The binder covered an arginine-rich patch of loops, strand edges and a little helix on an FHA domain-containing protein from Nocardia. All structures and binding effects described here were computed, not measured.

Target sequence: MRPVLDRAVGALILENGTAYPLDRPYVIGRGPQADDAVRAATAAPIVIQRDRHVSRVHAYVSVDDGKVFVRDATATSGTFIAPPGTDQWTRITTSPTELRPGWSVRISDRVLTYRPDDHPTP

Starting minibinder, 65 residues: QDYSGIEELFFDFAWIYYDPEGNEVFFIQLYYIKDGKVYAAEIVIDLETGKVDIFDFEEPEGLPQ

Computed backbone of the complex, before any changes:
Amino acid sequence: MRPVLDRAVGALILENGTAYPLDRPYVIGRGPQADDAVRAATAAPIVIQRDRHVSRVHAYVSVDDGKVFVRDATATSGTFIAPPGTDQWTRITTSPTELRPGWSVRISDRVLTYRPDDHPTP
Amino acid sequence: QDYSGIEELFFDFAWIYYDPEGNEVFFIQLYYIKDGKVYAAEIVIDLETGKVDIFDFEEPEGLPQ
């Protein structure tokens, strides 16, 4: 039997360089503190500032069995994903969609990229 | 700039945010009502310099429920 410690599968990297470790669920929006999971500390907030087109609760990120999922929270401007190195954005739904390593999610004009963790978190 | 005539003010949340360079930023979100309209305000304070930046706009989603 090998012991395995839970570790982040990587991080979501916002365009300004802010890193959010993917060892917990997130709520993305202008005011994600409005969401019950953030109030209860069962999810962490990702706050997108200075963009009126971002909904207060815009998207959810979850980690399940080492995979990362994103779903739209009925956001007015929608939530989009794209493969690495492309501008081929696909609108996602309120159902979970897997975000593969290196893929990006777009919230209005803001982009977060899934950087997988190939070695211990710094 | 003209915050006279605010009818109501609602604090939402505040937290400390660390930018990628490690600079400590105090972020405050609130809502206010003026002339029957709802506004969202985002207040950002650089805790090293004390510089304050305010970004507000008419709230497209209305008051939070």

Each mutant was made from the working design, the best binder up to that point, and compared with it.

## Mutant 1

The binder received valine in place of Pro20, which grazed target Asn16 and Thr18, and isoleucine in place of Glu42. That third-strand glutamate had rested against target Gln49 and hydrogen-bonded to the Arg50 backbone. The pair was predicted to impair binding severely. No reliable complex emerged, perhaps because isoleucine's side chain cannot form hydrogen bonds.

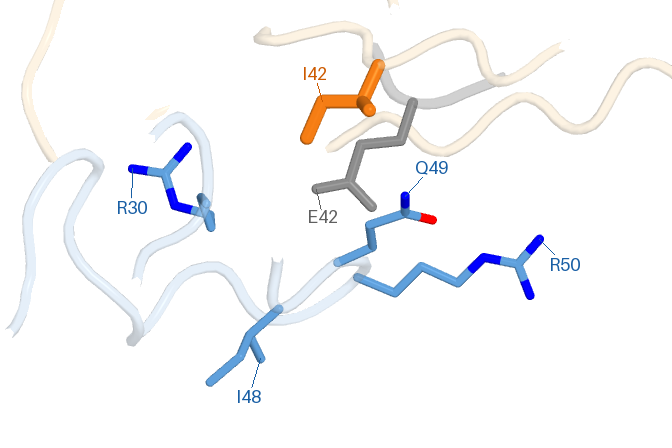
Isoleucine (orange) in place of Glu42 (gray), with target Arg30, Gln49 and Arg50 in blue. These views use one predicted model apiece and draw its polar contacts as dashes; some don't hold up in repeat predictions, and the text doesn't count them.

## Mutant 2

Next came glutamate in place of Tyr31, which brushed target Arg56, and leucine in place of Glu42, the partner of target Arg50. This mutant was predicted to bind far worse. It could not be placed with confidence, and the missing polar group at binder position 42 was again a suspect.

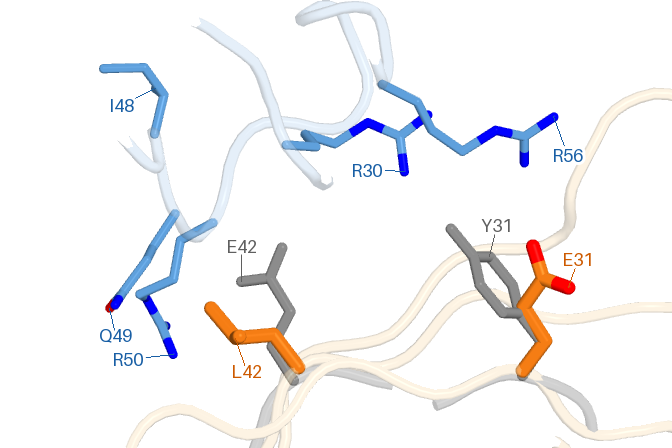
Binder Leu42 and Glu31, overlaid on the earlier pose, with target Gln49, Arg50 and Arg56.

## Mutant 3

Valine in place of Pro20, near target Asn16, was paired with glutamine in place of Glu58, which skimmed target Arg52. Predicted binding hardly changed, and neither was kept. The valine leaned on target Asn16, and its apparent harmlessness pointed to Ile42 as the trouble in mutant 1.

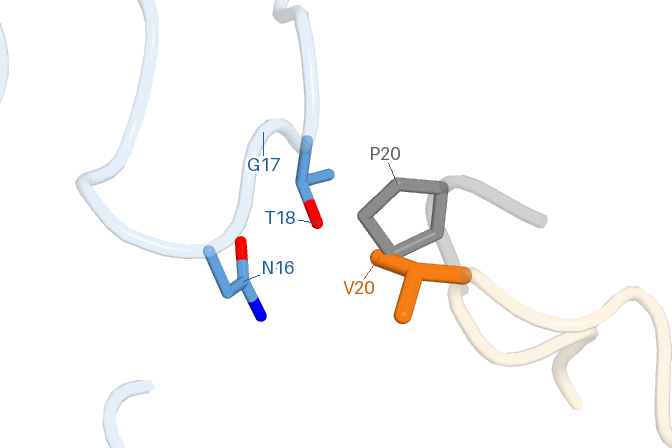
Valine in place of Pro20, with target Asn16 and Thr18.

## Mutant 4

The first strand took glutamine in place of Tyr17 and proline in place of Tyr18. Neither tyrosine had touched the target consistently. The mutant was predicted to bind far better and became the working design.

Gln17 hydrogen-bonded to the backbone of target Val47, while Pro18 lay against target Thr18 and bonded through its backbone to Gln49. Binder Asp19 added a backbone hydrogen bond to target Asn16. Together, the smaller residues probably let this strand settle closer.

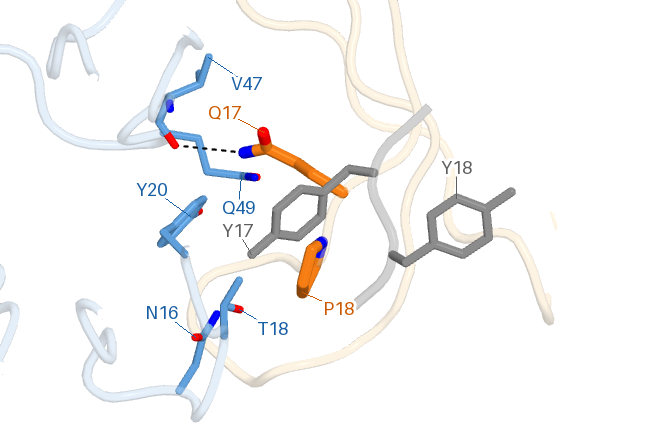
Binder Gln17 and Pro18 replacing tyrosines, with target Thr18, Val47 and Gln49.

## Mutant 5

The fourth strand received alanine in place of Phe55 and serine in place of Phe57. The first ring had covered target Arg50 and Asp51, the second Arg30 and Arg52. Binding became far less likely, by the model, with no dependable binding position. Aromatic rings stack well against arginine, and these short replacements probably offered too little surface.

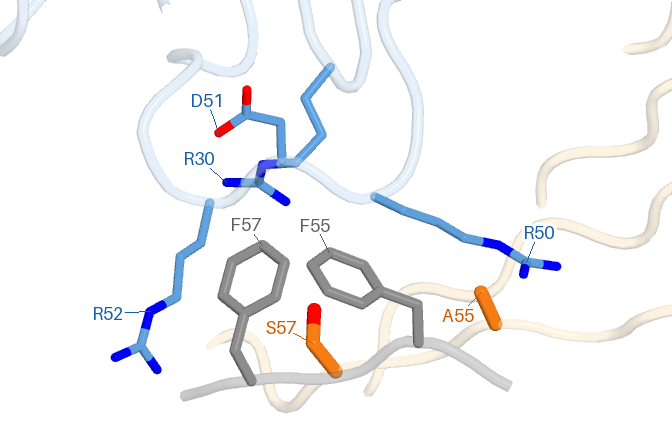
Binder Ala55 and Ser57 replacing phenylalanines, with target Arg30, Arg50 and Arg52.

## Mutant 6

The binder's tail took alanine in place of Glu59, which formed salt bridges with target Arg30 and Arg56, and isoleucine in place of Pro60, which brushed Arg30. The prediction was much worse binding. Ala59 found no lasting partner, and the binder shifted, drawing its Phe13 and Trp15 off target Val47. Losing the charge may have freed an anchor.

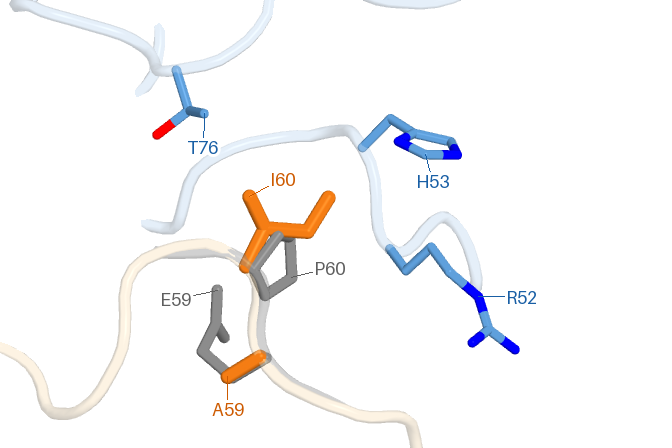
Binder Ile60 and Ala59, with the old binder overlaid on the new pose, and target Arg52, His53 and Thr76.

## Mutant 7

This mutant had aspartate in place of Glu59 and arginine in place of Glu61. Both glutamates had engaged target Arg30 and Arg56. The mutations were predicted to impair binding greatly. In a shifted complex, Asp59 bridged only to target Arg30. Arg61 made new hydrogen bonds but sat near that same arginine, suggesting charge repulsion.

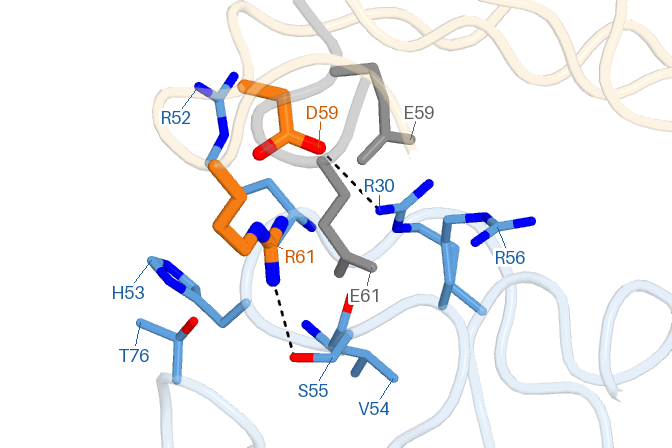
Binder Arg61 and Asp59 replacing glutamates, with target Arg30, Ser55 and Arg56.

## Mutant 8

Serine in place of Asp19, whose backbone bonded to target Asn16, accompanied tyrosine in place of Glu61, the charge partner of target Arg30. The result was far less likely to bind, by the model. Tyr61 reached target His53, Ser55 and Thr76 but lacked the salt bridge. Ser19 lost steady contact, and binder Gln17 let go of target Val47. Either site could have been responsible.

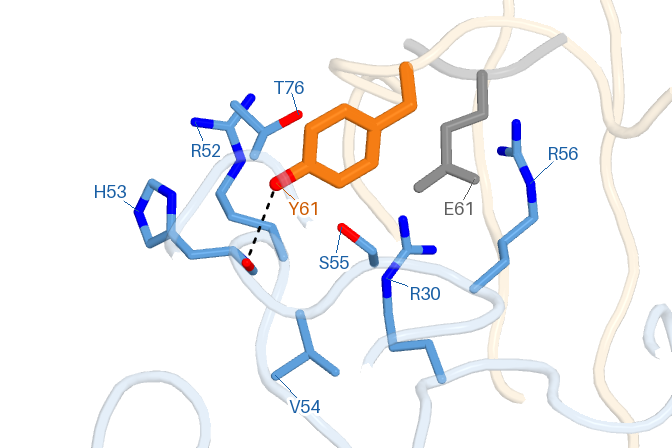
Tyrosine in place of Glu61, with target Arg30, His53, Ser55 and Thr76.

## Mutant 9

The third strand took glycine in place of Ala40, which grazed target Arg30, and arginine in place of Glu42, beside target Gln49 and Arg50. Far worse binding was predicted, without a convincing complex. A positive charge probably suited this patch poorly, and glycine may also have loosened the strand.

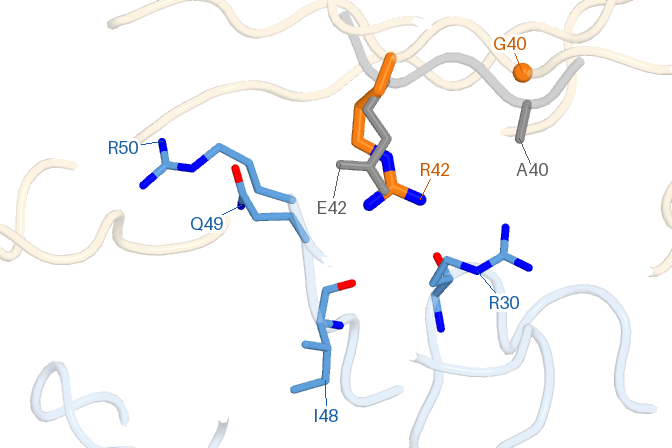
Binder Arg42 and Gly40, overlaid on the earlier pose, with target Arg30, Gln49 and Arg50.

## Mutant 10

Here the mutations were isoleucine in place of Trp15, which lay over target Pro45 and Val47, and glutamate in place of Pro20, by now against target Gln49, Arg50 and Arg110. They were predicted to improve binding, and both were carried forward. Ile15 kept the Val47 contact, Glu20 formed a salt bridge with Arg110, and binder Phe13 reached target Gly31. Closer fit, added charge or both may have helped.

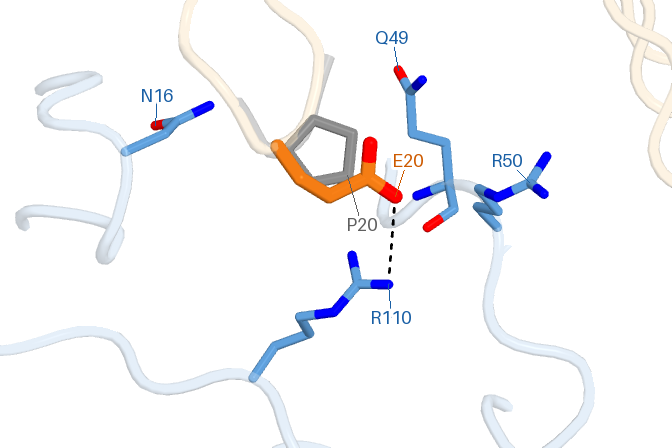
Glutamate in place of Pro20, with target Arg50 and Arg110.

## Mutant 11

Leucine in place of Phe13, which spanned target Gly31, Gln33 and Val47, came with lysine in place of Leu63, at the fringe of target Arg56. The mutant was predicted to bind about as well and was set aside. Leu13 retained only Gln33, but new hydrogen bonds to that residue from binder Asp12 and Gln29 may have compensated.

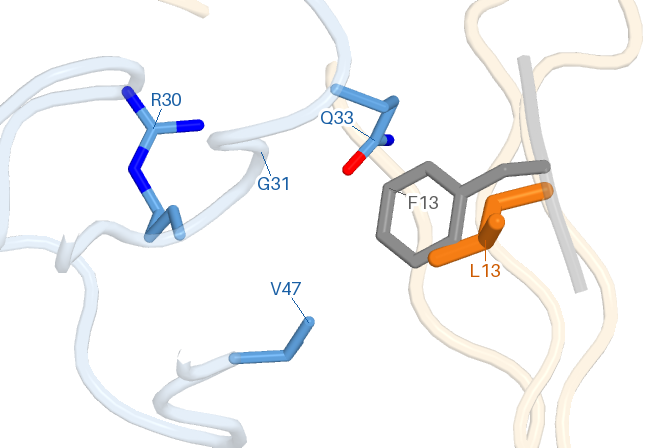
Leucine in place of Phe13, with target Gly31, Gln33 and Val47.

## Mutant 12

Proline returned in place of Glu20, which bridged to target Arg110, alongside aspartate in place of Glu59, which bridged to target Arg30 and Arg56. Binding was predicted to improve, making this the working design.

Asp59 held both bridges. Binder Pro18 regained its backbone bond to target Gln49, and binder Glu21 took over from Asp53 in pairing with target Arg50. These adjustments may explain the gain, which also made Arg61 the likelier problem in mutant 7.

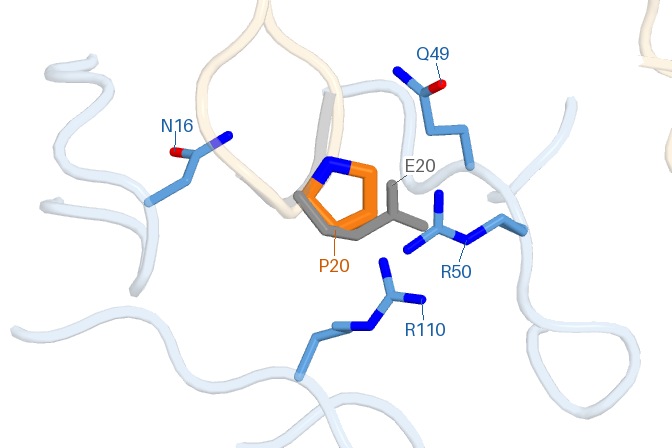
Proline in place of Glu20, with target Gln49, Arg50 and Arg110.

## Mutant 13

The first strand received alanine in place of Phe13, which covered target Gly31, Gln33 and Val47, and threonine in place of Asp19, the partner of target Asn16. By the model, binding was much less likely. Ala13 reached only Gln33, the Asn16 bond vanished, and binder Pro18 and Pro20 lost hold of target Gln49. The strand seemed to have loosened at both sites.

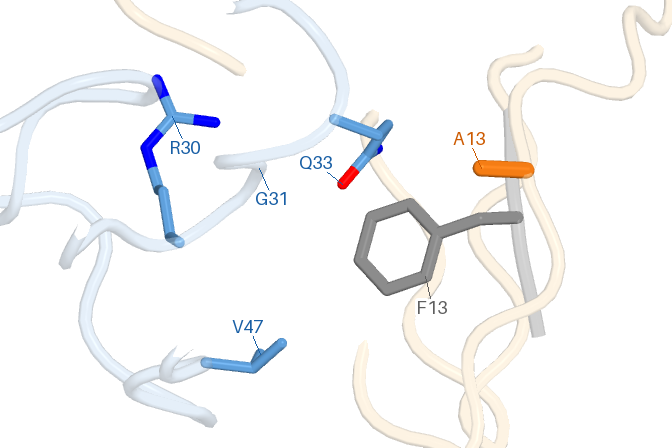
Alanine in place of Phe13, with target Gly31, Gln33 and Val47.

## Mutant 14

Glutamate in place of Pro20, which met target Gln49, Arg50 and Arg110, was combined with serine in place of Val44, which skimmed Gln49. Predicted binding stayed level, so the working design stood. Glu20 bridged to both arginines while binder Glu21 lost its bridge, possibly an even trade. This hinted that Ile15 and Asp59 mattered in the earlier gains, though neither was tested alone.

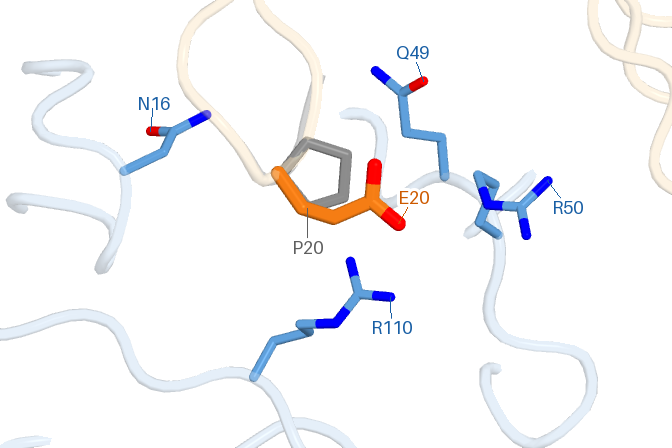
Glutamate in place of Pro20, with target Gln49, Arg50 and Arg110.

## Mutant 15

Tyrosine went in place of both Ile16, which had no regular target contact, and Phe57, which rested on target Arg30 and Arg52. The mutant was predicted to bind worse. Tyr57 kept both contacts and added a hydrogen bond to Arg30, while binder Phe55 lost touch with target Asp51. The contacts did not clearly explain the decline.

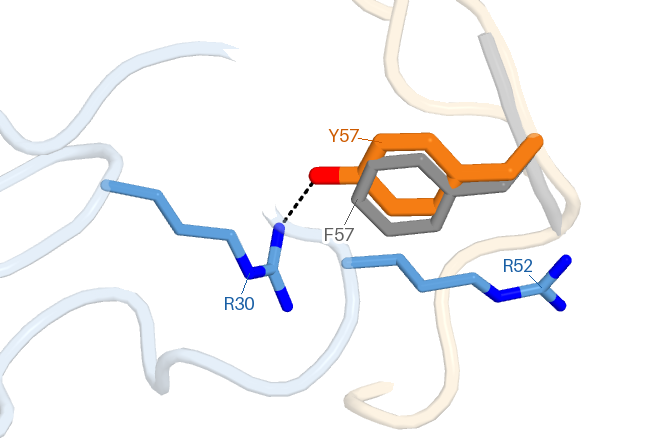
Tyrosine in place of Phe57, with target Arg30 and Arg52.

## Mutant 16

Alanine in place of Val25, which brushed target Gln49, joined methionine in place of Glu42, which bonded to the target's Arg50 backbone. These were predicted to impair binding sharply. As with every mutant lacking Glu42, no trustworthy complex formed, suggesting that its charge or hydrogen bond was needed.

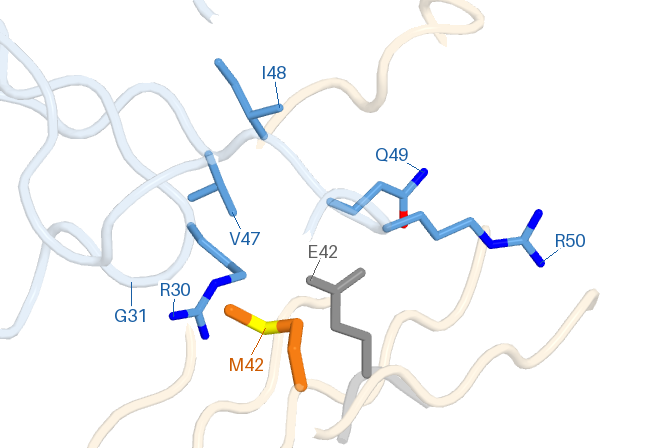
Methionine in place of Glu42, with target Arg30, Gln49 and Arg50.

## Mutant 17

The binder took methionine in place of Gln17, which bonded to the target's Val47 backbone, and tyrosine in place of Pro18, whose backbone bonded to target Gln49. It was predicted to bind far worse. Met17 touched Val47, but both hydrogen bonds disappeared and Tyr18 made only glancing contact. Nonpolar contact apparently could not replace the close polar fit.

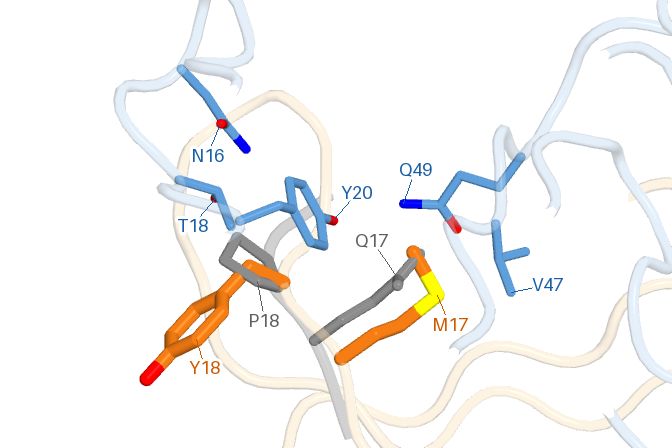
Binder Met17 and Tyr18 replacing glutamine and proline, with target Thr18, Val47 and Gln49.

## What the target wanted

The best design was mutant 12, predicted to bind far better than the start through a confidently modelled interface. It differed by Ile15, Gln17, Pro18 and Asp59.

Final sequence: QDYSGIEELFFDFAIIQPDPEGNEVFFIQLYYIKDGKVYAAEIVIDLETGKVDIFDFEDPEGLPQ

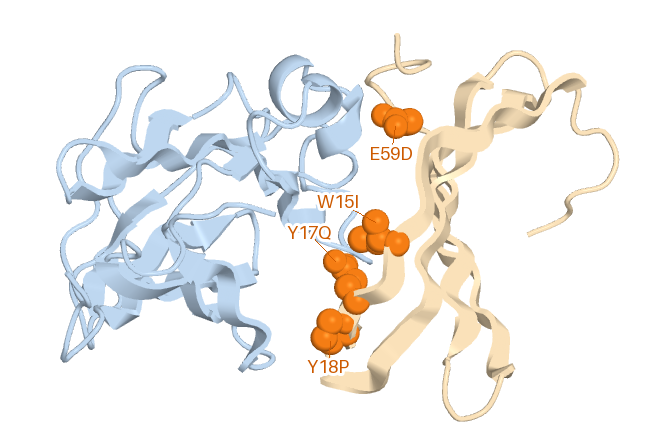
The final complex, with the target pale blue, the binder pale orange and side chains changed from the start as orange spheres.

Because mutations came in pairs, individual roles remained inferences. Along the binder's first strand, the predictions favored Gln17 with Pro18, followed by Asp19, hydrogen-bonding to target Val47, Gln49 and Asn16. They also favored a sizeable hydrophobic residue at binder position 13 and isoleucine at 15, while position 20 accepted proline, glutamate or valine.

Facing the target's arginines, the predictions favored acids and plain aromatic rings: binder Glu42 at the Arg50 backbone, Phe55 and Phe57 across Arg30, Arg50 and Arg52, and Asp59 and Glu61 beside Arg30 and Arg56. They argued against replacing Glu42, shrinking both rings, putting tyrosine at binder position 18, or removing or reversing the tail's negative charges.